The target is the single-stranded DNA binding protein Ssb-like OB fold domain-containing protein from the TACK group.

Target sequence: MKINELKSGMRRIECQGKIIDIGEVRDVMTKFGETSRVATATLEDESGTIKLSLWNETIDNVKVNDTVKIENGYVTSFREEVQLNSGRYGKLTVIE

Starting nanobody, numbered sequentially along the chain: EVQLVESGGGLVQPGRSLTLSCAASGFTISNLLVTWYRQAPGKQRELVAWIYGGITYYADSVKGRFTISRDNAKNSIYLQMNSLRPEDTALYYCAAAPYDGDDDYVPFAYWGQGTQVTVSS

Backbone model:
Amino acid sequence: MKINELKSGMRRIECQGKIIDIGEVRDVMTKFGETSRVATATLEDESGTIKLSLWNETIDNVKVNDTVKIENGYVTSFREEVQLNSGRYGKLTVIE
Amino acid sequence: EVQLVESGGGLVQPGRSLTLSCAASGFTISNLLVTWYRQAPGKQRELVAWIYGGITYYADSVKGRFTISRDNAKNSIYLQMNSLRPEDTALYYCAAAPYDGDDDYVPFAYWGQGTQVTVSS
């Protein structure tokens, strides 16, 4: 799917694009209190950009300008800002 | 324009109670996952409780003593803390995030500044 087609509530998303920015790494907890790390990246394709959550070791394996593929992703939104997530059950692969 | 503000902290004796509140302005919190965290000096931040819709969760260290609740009319989340112990001393934060209902990973969108709870004789 193209980034401009992504809307809040969509699930089982396949999407591909280039990482153009990676934000600050933050320590967070899962909803059950397990320690995790997250950074918010910006994913770009020919149709636009979207915020993308990078979790744990994925943060260390993805760099700005990498091309990545998300499988089984989902889209959430808050105050008109949409975010693409692979989450615990999705997959993010660097394909360069 | 968008804020989460914690209040209700203070100094209390062991065994007493406090009610913390987390008030949202600039957005509606009724359909978000809202979490209370706490952090004591020199320790890692820990999860205390969360609420999403009608579902609640409590860390083992507070289960049976703390109750999280939501008041949609006031756009607020509350943490009732009973039978307080010195080990509950911490800076308490609320955080709110969009949530899909299934994922264990929740990137929180907003954080409050925290309210101090100190439990000592």
């Amino acid at each position: 799917m193209k980034i401009n087609e992504l809307k809040s509530g969509m699930r089982r998303i396949e999407c591909q694009g280039k990482i153009i920015d990676i934000g600050e790494v933050r320590d967070v907890m899962t909803k059950f209190g397990e320690t995790s790390r997250v950074a918010t990246a910006t994913l770009e394709d020919e149709s636009g950009t979207i915020k993308l959550s990078l979790w744990n070791e994925t943060i260390d394996n993805v760099k700005v300008n990498d091309t990545v593929k998300i499988e089984n992703g989902y889209v959430t939104s808050f105050r008109e800002e949409v975010q693409l997530n692979s989450g615990r059950y999705g997959k993010l692969t660097v394909i360069e | 324009e968008v804020q989460l503000v914690e209040s209700g902290g203070g100094l209390v004796q062991p065994g007493r109670s406090l009610t913390l509140s987390c008030a949202a302005s600039g957005f509606t919190i009724s359909n978000l996952l809202v979490t209370w965290y706490r952090q004591a000096p020199g320790k890692q931040r820990e999860l205390v409780a969360w609420i999403y819709g009608g579902i609640t969760y409590y860390a083992d260290s507070v289960k049976g003593r703390f109750t999280i609740s939501r008041d949609n009319a006031k756009n607020s989340i509350y943490l009732q803390m009973n039978s307080l112990r010195p080990e509950d001393t911490a800076l308490y934060y609320c955080a709110a995030a969009p949530y899909d209902g299934d994922d264990d990973y929740v990137p929180f969108a907003y954080w409050g500044q925290g309210t101090q709870v100190t439990v000592s004789s």

All structures and outcomes described here were computed from models of the interface, not measured.

## Trial 1: P107E

P107E, in CDR3, increased predicted affinity. Proline had rested against target Trp55. Glutamate kept that contact, reached target Phe78 and formed a salt bridge with target Arg26. The new charge pair probably outweighed the packing lost between CDR1 and Phe78. This variant became the baseline.

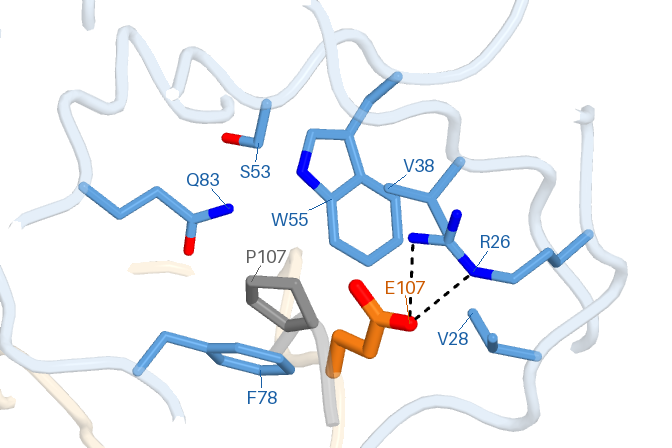
P107E, with the old side chain in gray, the new one in orange and target residues, including Arg26, Trp55 and Phe78, in blue. Only one of the repeated predictions is pictured each time, with dashes for its possible hydrogen bonds; the description keeps to bonds found in a majority of the models.

## Trial 2: A109D

A109D, in CDR3, was predicted to be strongly deleterious. Alanine had touched target Phe78 while its backbone hydrogen-bonded to target Arg79. The variant could not be placed reliably, perhaps because a larger, charged group is costly to bury beside an aromatic ring.

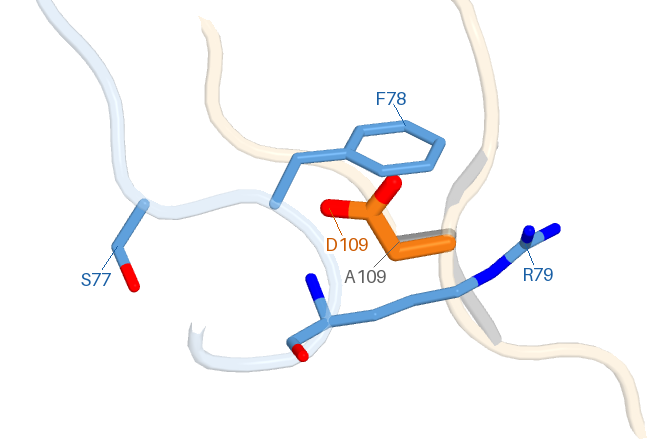
A109D, laid onto the baseline pose, with target Ser77, Phe78 and Arg79.

## Trial 3: Y57D

The CDR2 mutation Y57D was predicted to be neutral and was not kept. Tyrosine had leaned on target Phe32, whereas aspartate found no lasting partner. The ring contact appeared dispensable, although new packing by binder Asp102 and Phe108 may have compensated.

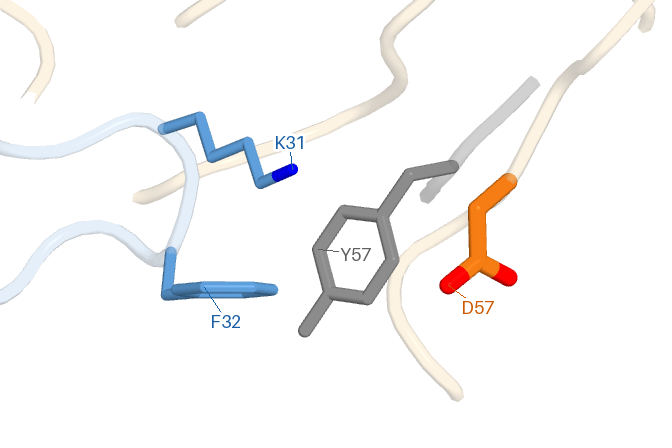
Y57D with target Lys31 and Phe32.

## Trial 4: D103N

D103N, in CDR3, gave a much poorer predicted binder. Aspartate had hydrogen-bonded to target Tyr74 and the backbone of target Arg88, and through its own backbone to target Lys31. With asparagine, no dependable binding mode emerged. The two side chains have similar shapes, which suggests that the charge or the second acceptor oxygen mattered.

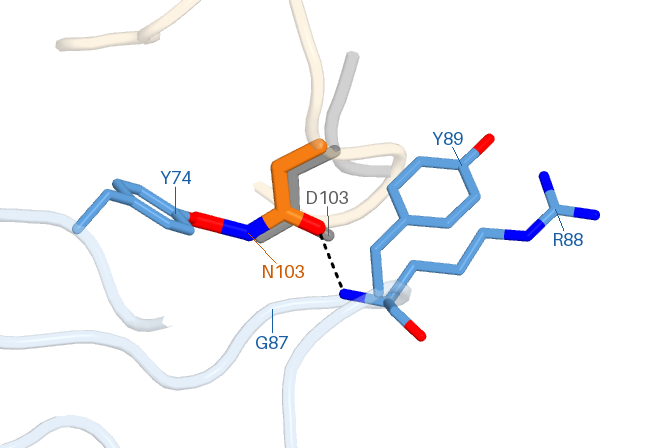
D103N with target Tyr74, Gly87 and Arg88.

## Trial 5: Y105A

Predicted affinity decreased with Y105A in CDR3. Tyrosine had covered target Trp55, Gly87 and Arg88 and hydrogen-bonded to target Asn56. Alanine retained only Trp55, presumably because a methyl group cannot span this patch or supply the hydrogen bond.

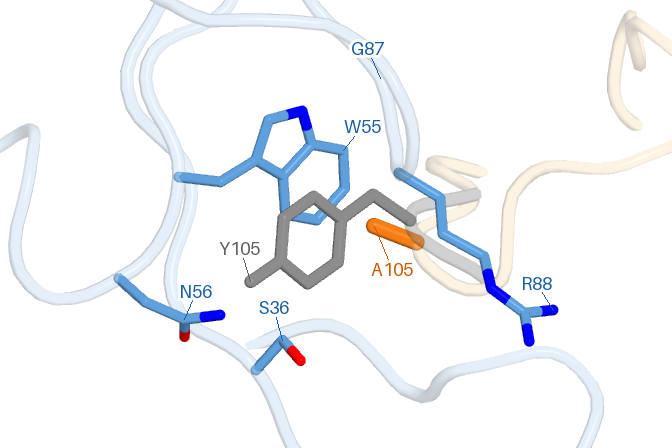
Y105A with target Trp55, Asn56, Gly87 and Arg88.

## Trial 6: Y57K

Y57K, in CDR2, was computed to be unfavorable. Lysine gave up the contact with target Phe32, but so had the tolerated aspartate, so that loss alone was no explanation. A positive charge near target Lys31 may have made the difference.

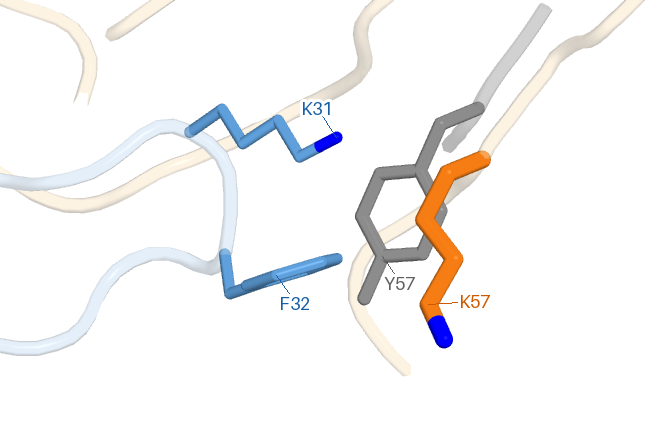
Y57K with target Lys31 and Phe32.

## Trial 7: D100T

With D100T in CDR3, predicted affinity was lower. Threonine still lay against target Tyr74, but the hydrogen bond from this position's backbone to target Arg11 disappeared. Aspartate's charge may have helped hold the arginine near the loop.

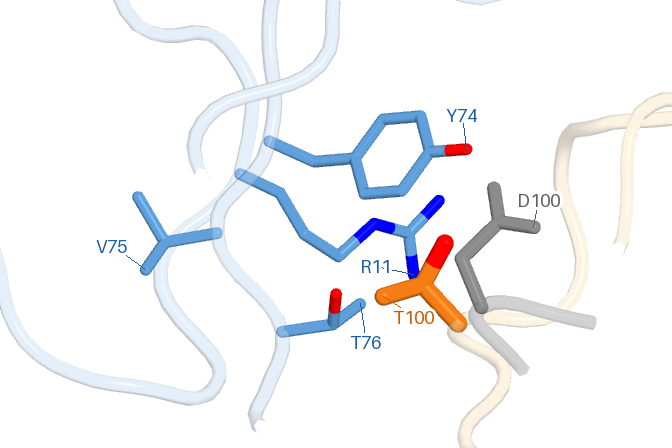
D100T with target Arg11, Tyr74 and Thr76.

## Trial 8: E107D

E107D left predicted affinity about the same. The shorter CDR3 side chain preserved the salt bridge to target Arg26 and the contact with target Trp55, while exchanging target Phe78 for Val38. Charge seemed to matter more than length here. The baseline kept glutamate.

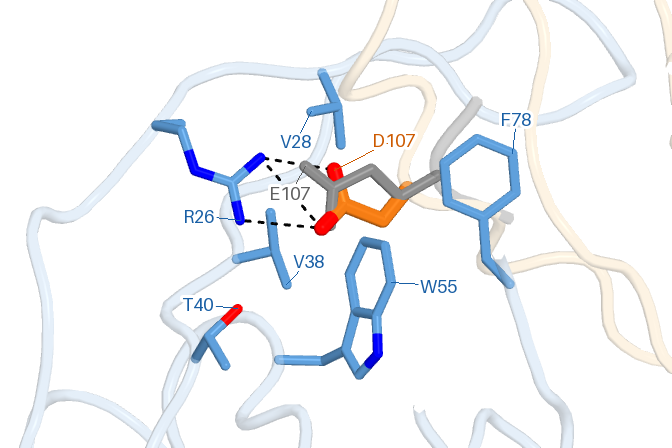
E107D with target Arg26, Val38, Trp55 and Phe78.

## Trial 9: L33E

L33E, in CDR1, sharply decreased predicted affinity. Leucine had sat against target Lys31, and the variant yielded no trustworthy model of the complex. An acid might seem a natural partner for lysine, but lysine's long hydrocarbon stem may have been better served by a nonpolar neighbor.

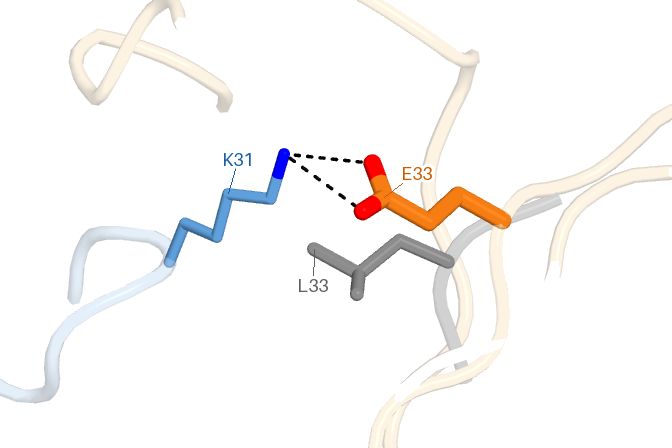
L33E with target Lys31.

## Trial 10: D100F

D100F, in CDR3, made a poorer predicted binder. Phenylalanine kept target Tyr74 and added packing against target Gly9 and Thr76. As with threonine, however, the backbone hydrogen bond to target Arg11 vanished, and binder Asp103 also lost its backbone bond to target Lys31. The extra surface apparently did not repay these polar losses.

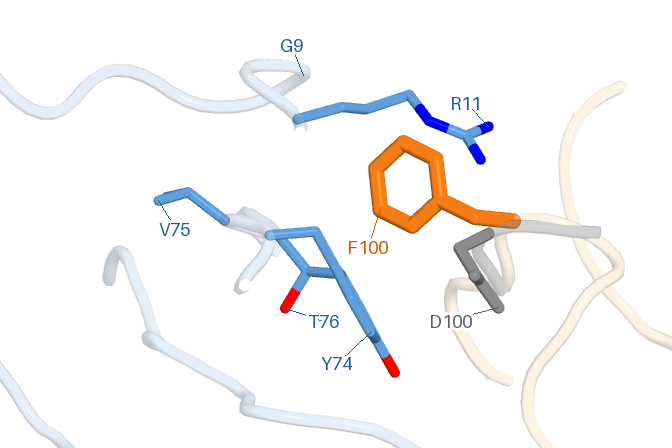
D100F with target Gly9, Arg11, Tyr74 and Thr76.

## Trial 11: D104Y

The CDR3 mutation D104Y was computed to be highly unfavorable. Aspartate had nestled against target Arg88 in a salt bridge, while the tyrosine variant's position on the target was uncertain. Losing the charge pair, crowding by the ring, or both could have been responsible.

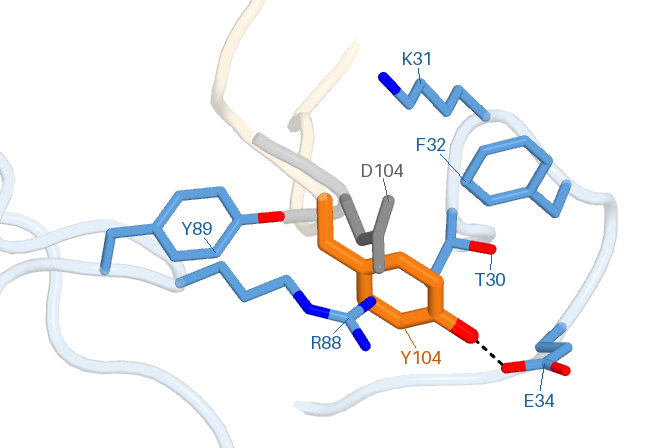
D104Y with target Lys31, Phe32, Arg88 and Tyr89.

## Trial 12: D102I

Predicted affinity was essentially unchanged by D102I in CDR3, so aspartate stayed. A salt bridge to target Arg11 gave way to packing against target Tyr89. Either the nonpolar contact made up for the bridge, or the bridge had contributed little.

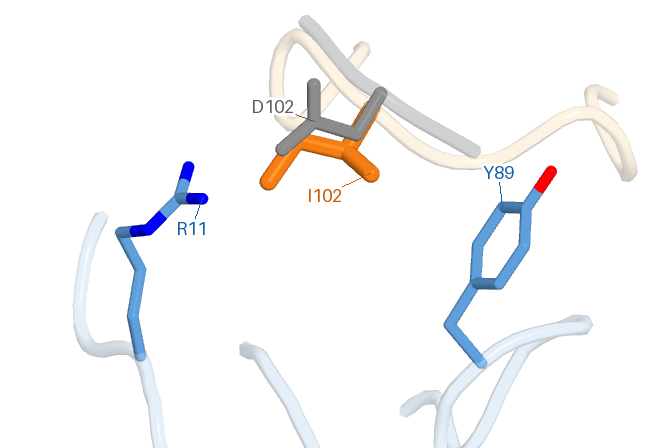
D102I with target Arg11 and Tyr89.

## Trial 13: F108N

F108N, in CDR3, greatly increased predicted affinity. Phenylalanine had only grazed target Met29, Phe78 and Arg79, and asparagine made no persistent contact, so direct interactions did not explain the gain. Among several shifts elsewhere, binder Asp104 gained a backbone-to-backbone hydrogen bond with target Lys31, and binder Tyr105 reached target Thr30. Removing an underused ring may have let the loop settle better. The mutation joined P107E in the baseline.

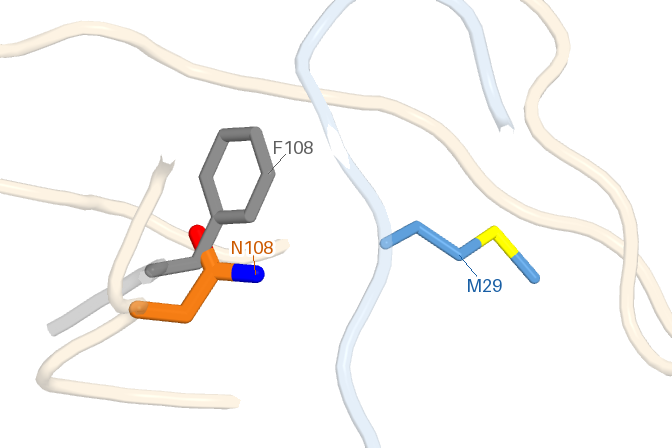
F108N with target Met29.

## Trial 14: V106L

Predicted affinity was much lower with V106L in CDR3. Both side chains touched target Lys31, but the neighbors rearranged. Despite some new packing, binder Asp104 lost its hydrogen bond to target Tyr89, and binder Glu107 lost target Trp55 and a hydrogen bond to target Ser53. The longer, differently branched leucine may have displaced the loop.

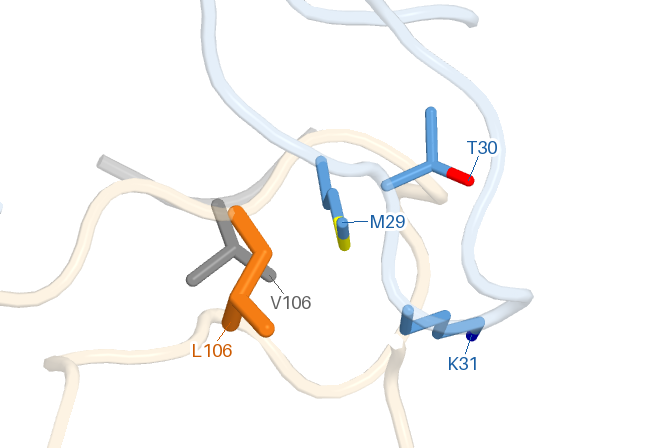
V106L with target Met29, Thr30 and Lys31.

## Trial 15: Y110E

Y110E, in CDR3, was predicted to be beneficial. Tyrosine had lain against target Phe78 and Arg79, whereas glutamate merely brushed Phe78, and binder Glu107 lost hydrogen bonds to target Ser53 and Gln83. The contacts thus did not account for the improvement. Longer-range attraction to Arg79 was possible, though no salt bridge appeared. The mutation was added to the baseline.

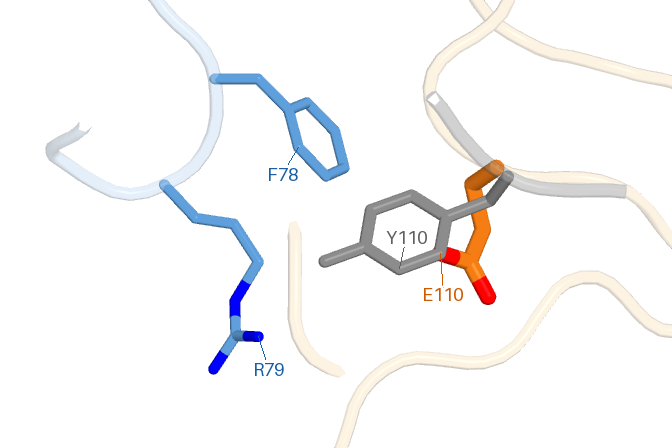
Y110E with target Phe78 and Arg79.

## Trial 16: Y105L

Y105L, in CDR3, lowered predicted affinity. Like alanine, leucine held on to target Trp55 but lost target Gly87, Arg88 and the hydrogen bond to Asn56. Nonpolar bulk alone seemed unable to replace tyrosine's flat ring and hydroxyl.

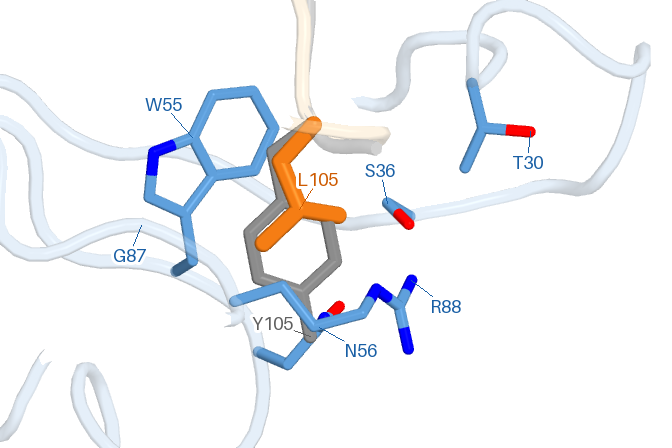
Y105L with target Trp55, Asn56, Gly87 and Arg88.

## The final design and the target's preferences

The best design combined P107E, F108N and Y110E. It was a far better predicted binder than the starting nanobody, and its interface was modelled with confidence.

Final sequence: EVQLVESGGGLVQPGRSLTLSCAASGFTISNLLVTWYRQAPGKQRELVAWIYGGITYYADSVKGRFTISRDNAKNSIYLQMNSLRPEDTALYYCAAAPYDGDDDYVENAEWGQGTQVTVSS

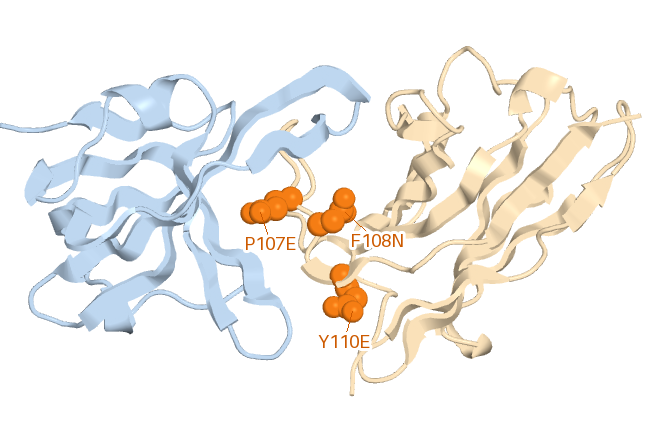
The final complex, with the target in pale blue, the binder in pale orange and the side chains changed by P107E, F108N and Y110E as orange spheres.

The predictions favored a CDR3 that met the target's basic and aromatic residues with well-placed acids and a tyrosine. Binder Asp103 hydrogen-bonded to target Tyr74 and the Arg88 backbone, and binder Asp104 paired with target Lys31 and Arg88. Either acid at binder position 107 could engage target Arg26, and aspartate at 100 was preferred to threonine or phenylalanine. Binder Tyr105 spanned the patch around target Trp55 and Asn56, while the compact binder Val106 fitted against target Lys31.

Elsewhere in the binder, the predictions favored asparagine at 108 and glutamate at 110 over aromatic rings, although neither made a firm contact. Position 57 tolerated aspartate, and position 102 tolerated isoleucine.

Negative charge was not welcome everywhere: the models strongly preferred the binder's nonpolar Leu33 and Ala109 to the acids tried there. They also argued against lysine at 57, leucine at 106, trimming Tyr105 to an aliphatic side chain, and giving up the acids at 100, 103 or 104.